Researcher: The target is ribosome maturation factor RimM from a Flammeovirgaceae bacterium: MRKDDCYQLGHIVKTHGLKGMVNIQLDVDHPDGYSELESVFLEKSGKLIPFFIKEIIMNGVKTLIHFEDIDHIDLAKDLVGRTLYLPLNHLPELNEGEYFFHDLVNFEVFHLGTFLGTIAQIYQPSSQYLAAVLYKEQELLIPIEDTIFKKVDLKKKEAHIELPDGFMEIYFSNEN

The starting design is an 80-residue minibinder: QEWTLAQLFGFILAMLEAVAQFIQEARRSGGPSPEDKKRFRRKYRQIEKLYNRFRDELPPDERDEVEERLEDLADELERQ

Modelled complex:
Amino acid sequence: MRKDDCYQLGHIVKTHGLKGMVNIQLDVDHPDGYSELESVFLEKSGKLIPFFIKEIIMNGVKTLIHFEDIDHIDLAKDLVGRTLYLPLNHLPELNEGEYFFHDLVNFEVFHLGTFLGTIAQIYQPSSQYLAAVLYKEQELLIPIEDTIFKKVDLKKKEAHIELPDGFMEIYFSNEN
Amino acid sequence: QEWTLAQLFGFILAMLEAVAQFIQEARRSGGPSPEDKKRFRRKYRQIEKLYNRFRDELPPDERDEVEERLEDLADELERQ
């Protein structure tokens, strides 16, 4: 499995107990969506190696994982500091309409059913997220919020939006 | 659909901060290219156009904040 085909989920902070459990830090926007994971990839010697999960415990303060075949603290110690990865295609575990803003890169954007462009990048300059869409050689910065982003289809990689009146005039001077 | 004043003010601030960050990133990468300078000035004019369209509907304190940030950004663009 190549890193380019995966995203980072988090990392292993320390061991937990004597029987091989580890404490992890999830570095994602919606950590609750990962309570049913069956496997992850860990990096070893520049390669991503699959590790199967026997048990995940999420108690609001800590996230603990017990990996298959890691049944002693000595084996768990070897995992500390490693980054957890998931394939980009593994997101079928999320409900339709649930998404992470950075996952929207390369999504096709439709304004009132008409194709507008693709999302080239996601910016968070403040508490407001902006989707950068390339349209007619202009970089449109579109706020990601419920009044604009009406539907996101993760399977088709489509975002269906409704822009406010006058939005396009910001980017295109049609004064004639 | 129409802009709310809160959406408008928040969007203007987000765009101002984004352009400021673009300038700083370009400086860390060895300085803005001629294409970067054109992109930044275009973004500035787009923000200014949006603000001028709606400025009379914003409260005075919000207008003052936007205008101060626009002036700061204009100064940054001239230093390039």

Where does it sit?

Modeller: Its first two helices and N-terminal loop cover a patch of target strands, loops and helix, including Y123, L130, L141, P143, F167 and I170, with acidic E139, E145 and D165 nearby. Here, residues numbered above 100 are the target's and the rest are the binder's. All structures and binding outcomes are computed estimates, and none has been measured.

Researcher: Each step is compared with the parent, the best design so far. What does A14Y/R42Q/K43L do?

Modeller: It is predicted to bind worse. In helix 1, Y14 extends alanine's contacts with Q128 and L130 to P125 and S126. In helix 2, Q42 gains a hydrogen bond to the E139 backbone while L43 loses one. Hydrogen bonds from Q1, W3 and Q7 also disappear, so the larger ring may shift the binder, though no change can be blamed individually.

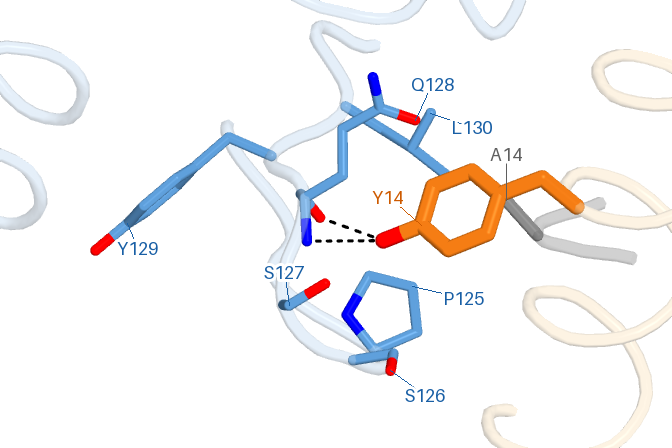
A14Y near target P125, Q128 and L130, with the old side chain gray, the new one orange and target residues blue. These views use one predicted model apiece and draw its polar contacts as dashes; the description keeps to bonds found in a majority of the models.

Researcher: And Q46F, in helix 2?

Modeller: Predicted binding is about the same. Phenylalanine stays against I170 and Y171 and reaches F167, but gives up glutamine's hydrogen bond to Q138. The R39 salt bridge to E139 goes too, so nonpolar gains may offset polar losses.

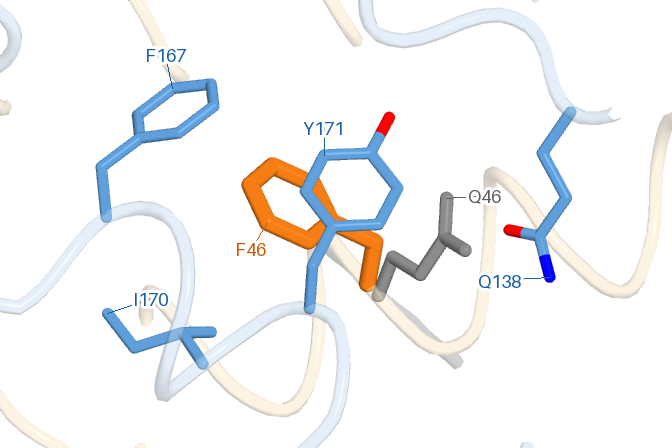
Q46F with target Q138, F167, I170 and Y171.

Researcher: What about Q46V?

Modeller: The calculation again shows little difference. Valine keeps I170 and Y171 while the same hydrogen bond and salt bridge are lost, suggesting that neither is essential.

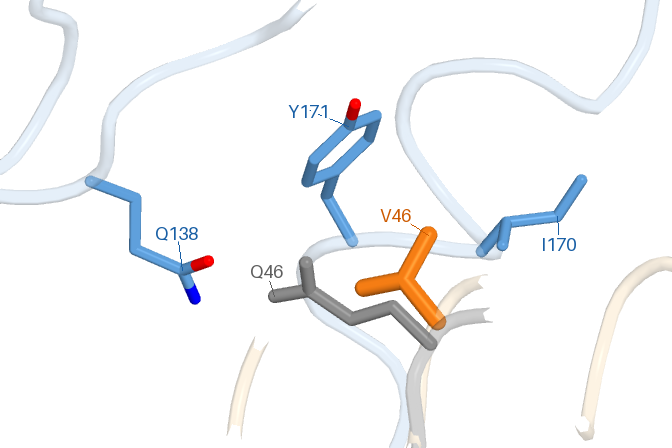
Q46V with target Q138, I170 and Y171.

Researcher: How does K49G fare?

Modeller: It is predicted to bind better and becomes the parent. This helix 2 lysine only grazes E169 and S173, and glycine makes no lasting contact. The contacts don't explain the gain.

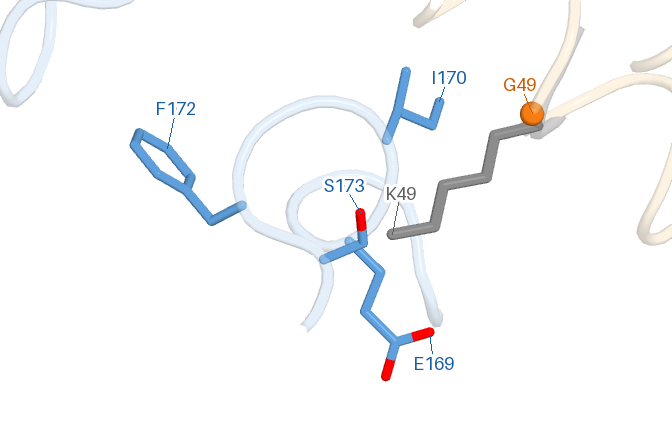
K49G near target E169, I170, F172 and S173.

Researcher: And Q80N, at the C-terminus?

Modeller: Predicted binding is essentially unchanged. Neither amide engages the target, and the parent keeps glutamine.

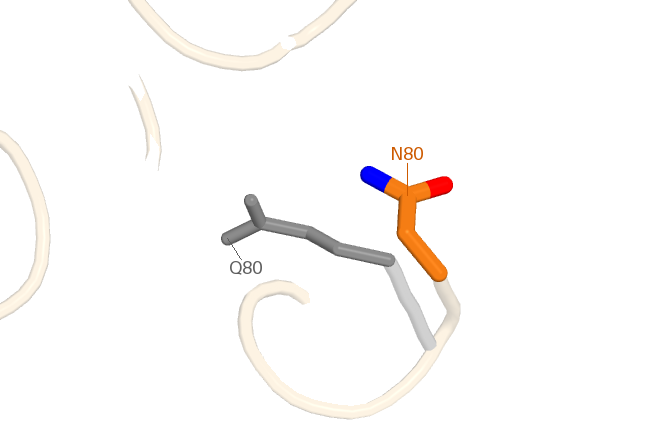
Q80N, with the old binder overlaid on the new pose and no target residue close enough to draw.

Researcher: What happens with F11W?

Modeller: It is a far poorer predicted binder. F11, in helix 1, nestles among L130, L141, P143 and F167. Tryptophan hydrogen-bonds to the L141 backbone but loses the nonpolar contacts with L130 and L141, while the W3 bond to D165 and the R39 bond to Y123 vanish. The larger ring seems to fit poorly in this parent.

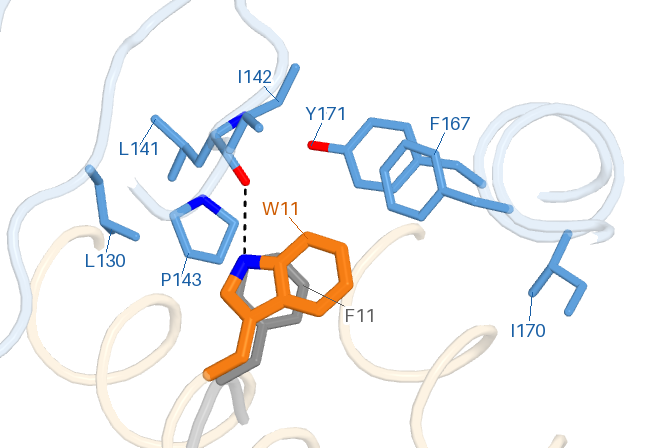
F11W among target L130, L141, P143 and F167.

Researcher: And K43L by itself?

Modeller: The calculation rates it about level with the parent, which stays. Leucine lies against E139 and L141 as lysine does, without the hydrogen bond to the E139 backbone. Elsewhere, M15 reaches L141 and W3 trades its D165 bond for contact with P143 and I148, perhaps balancing the loss.

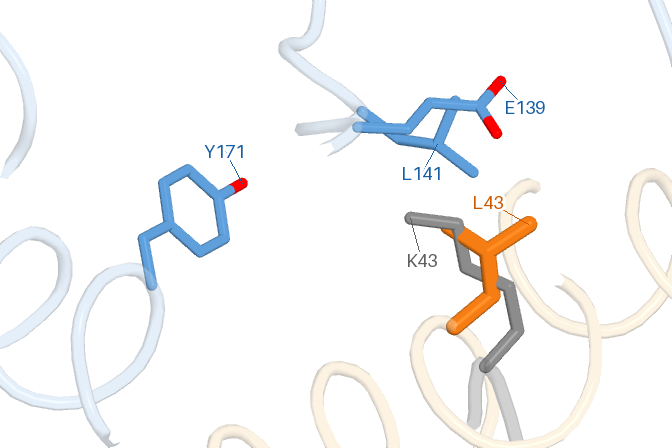
K43L with target E139, L141 and Y171.

Researcher: What does Q1S/W3M/I23V give?

Modeller: It is predicted to bind far worse. In the N-terminal loop, positions 1 and 3 both lose hydrogen bonds to the D165 backbone, and M3 touches I148 and F167 where tryptophan touches P164 and F167. Position 23 stays off the interface. The loop may be less well anchored, but the changes can't be separated.

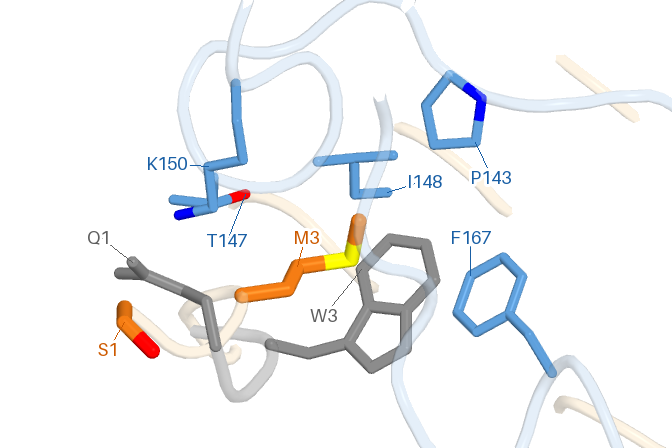
W3M and Q1S near target T147, I148, K150 and F167, with the old binder overlaid on the new pose.

Researcher: How about Q1S/A18L/K43L?

Modeller: That is predicted to boost binding, and all three carry forward. In helix 1, A18 touches only P125, whereas leucine also spans Y123 and L141. S1 loses the backbone bond to D165, and L43 retains only L141. Since K43L alone makes little difference, leucine covering nonpolar surface from position 18 is a plausible cause, though it isn't isolated.

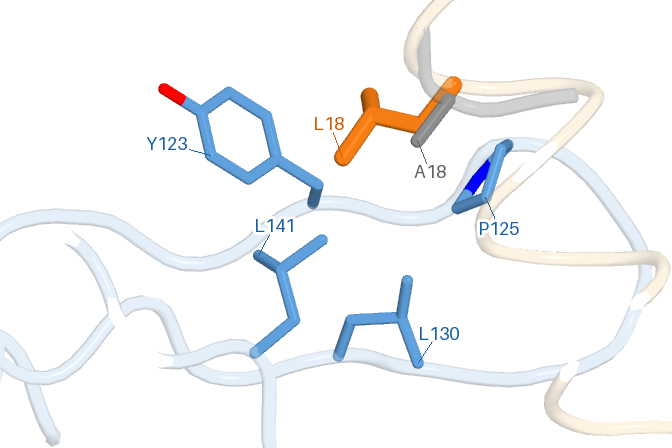
A18L with target Y123, P125, L130 and L141.

Researcher: And W3S/R39A/R53Y?

Modeller: It is strongly disfavored by the calculation, which cannot place this binder reliably. In the parent, W3 covers P143, I148, P164 and F167, while in helix 2, R39 bonds to Y123 and E139 and R53 rests on I170. Serine and alanine are probably too short to replace those contacts, but each change's share is unknown.

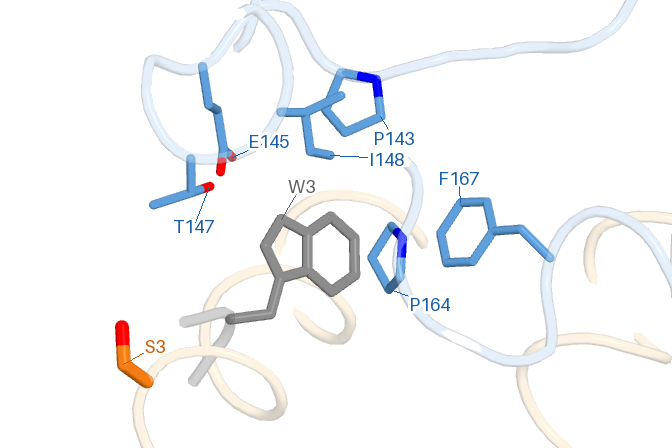
W3S near target P143, I148, P164 and F167, with the variant overlaid on the parent's pose.

Researcher: What about W3L/A14R/F22M?

Modeller: This is a poorer predicted binder. R14 adds hydrogen bonds to Q128 and the Y129 backbone, plus a salt bridge to E145. However, L3 keeps only I148 and P164 of tryptophan's partners. M22, in helix 1, meets Y123 as phenylalanine does. The new polar bonds may not repay the lost coverage, or arginine may itself be awkward there.

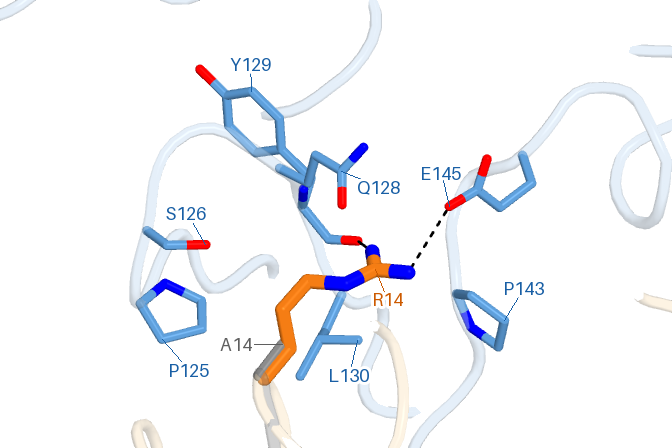
A14R with target P125, Q128, Y129, L130 and E145.

Researcher: Does R45K matter?

Modeller: Predicted binding hardly moves, so the parent stands. This helix 2 arginine just brushes N174, and lysine keeps the charge without engaging the target.

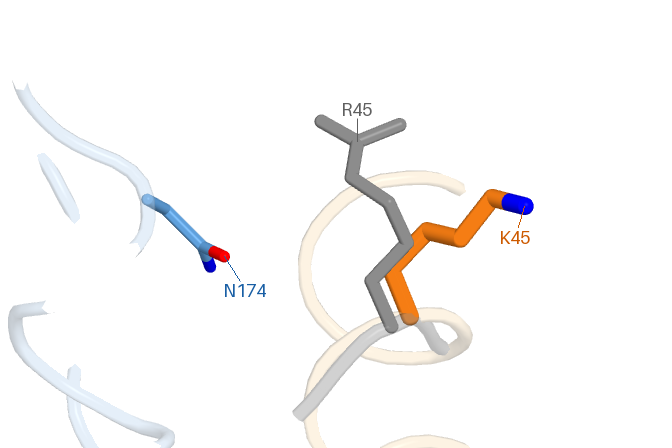
R45K near target N174.

Researcher: And W3M alone?

Modeller: It is favored by the calculation and becomes the parent. Methionine keeps P143, I148 and P164, giving up F167 and a hydrogen bond to E145, while L8 in helix 1 now meets F167. A flexible side chain may let the helix settle closer. The earlier setback involving W3M therefore seems to depend on its companion changes or its parent.

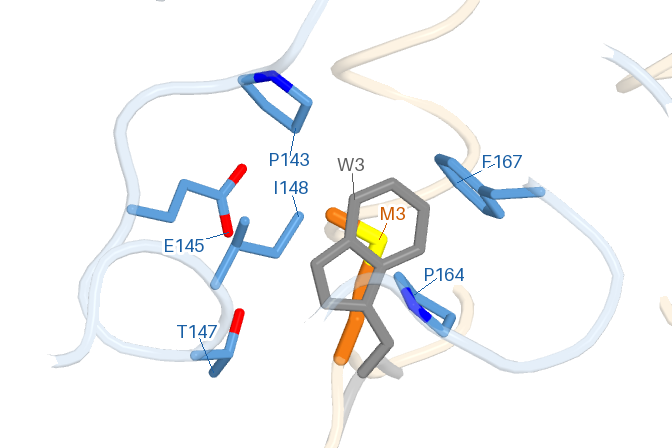
W3M with target P143, E145, I148, P164 and F167.

Researcher: What does L8I/F11W/Q46A do?

Modeller: It is predicted to bind about as well as the parent, which is retained. I8 loses F167, and A46 keeps Y171 but drops glutamine's bonds to the E139 and L141 backbones. W11 again bonds to the L141 backbone and leaves L130, but now reaches I148 and P164. Smaller M3 may leave it room, which could explain why the earlier penalty doesn't recur.

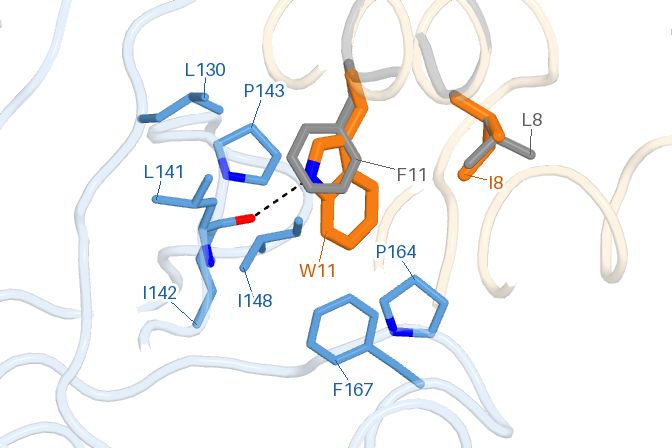
F11W and L8I near target L141, P143, I148, P164 and F167.

Researcher: And G10N/R42N/R53L?

Modeller: It is a better predicted binder, and the changes are kept. L53 extends arginine's contact with I170 to G166 and F167, a nonpolar patch that suits leucine. Position 10 stays out of contact, and N42 loses only glancing contacts with E137 and Q138. R53L offers the clearest explanation, but the others may contribute.

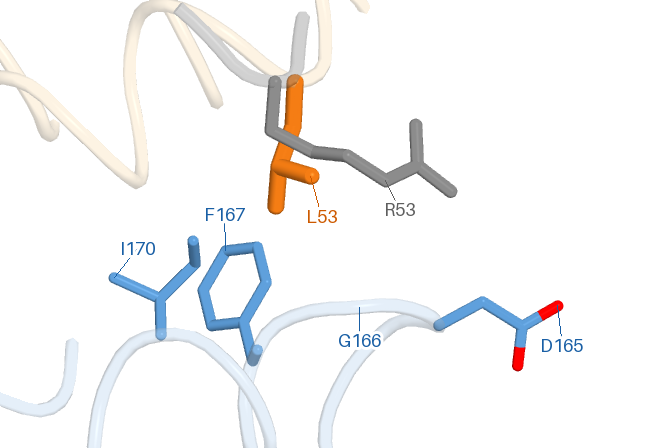
R53L with target D165, G166, F167 and I170.

Researcher: Which design is best overall?

Modeller: That one, carrying Q1S/W3M/G10N/A18L/R42N/K43L/K49G/R53L. It is predicted to bind far better than the start, with a confidently modelled interface: SEMTLAQLFNFILAMLELVAQFIQEARRSGGPSPEDKKRFRNLYRQIEGLYNLFRDELPPDERDEVEERLEDLADELERQ

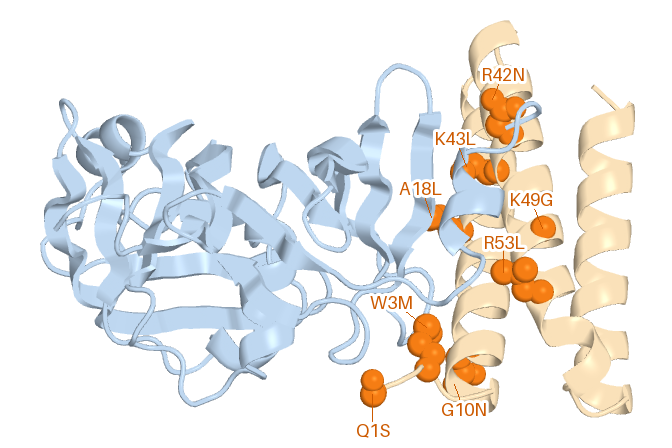
The final complex, with the target pale blue, the binder pale orange and side chains that differ from the start as orange spheres.

Researcher: So what does this target want?

Modeller: The predictions favor broad nonpolar coverage with well-fitting side chains. F11 sits centrally among L130, L141, P143 and F167, with methionine at 3 against P143, I148 and P164. L18 and F22 cover Y123, M15 and L43 meet L141, and leucines at 8, 50 and 53 surround F167. Q7 and R39 supply polar links to E145 and E139, while position 46 tolerates varied side chains.

The calculation disfavors tryptophan at 11 alongside W3, and combinations that put a large residue at 14 or cut positions 3 and 39 down to small ones. Extra hydrogen bonds or salt bridges alone are no sign of better predicted binding here.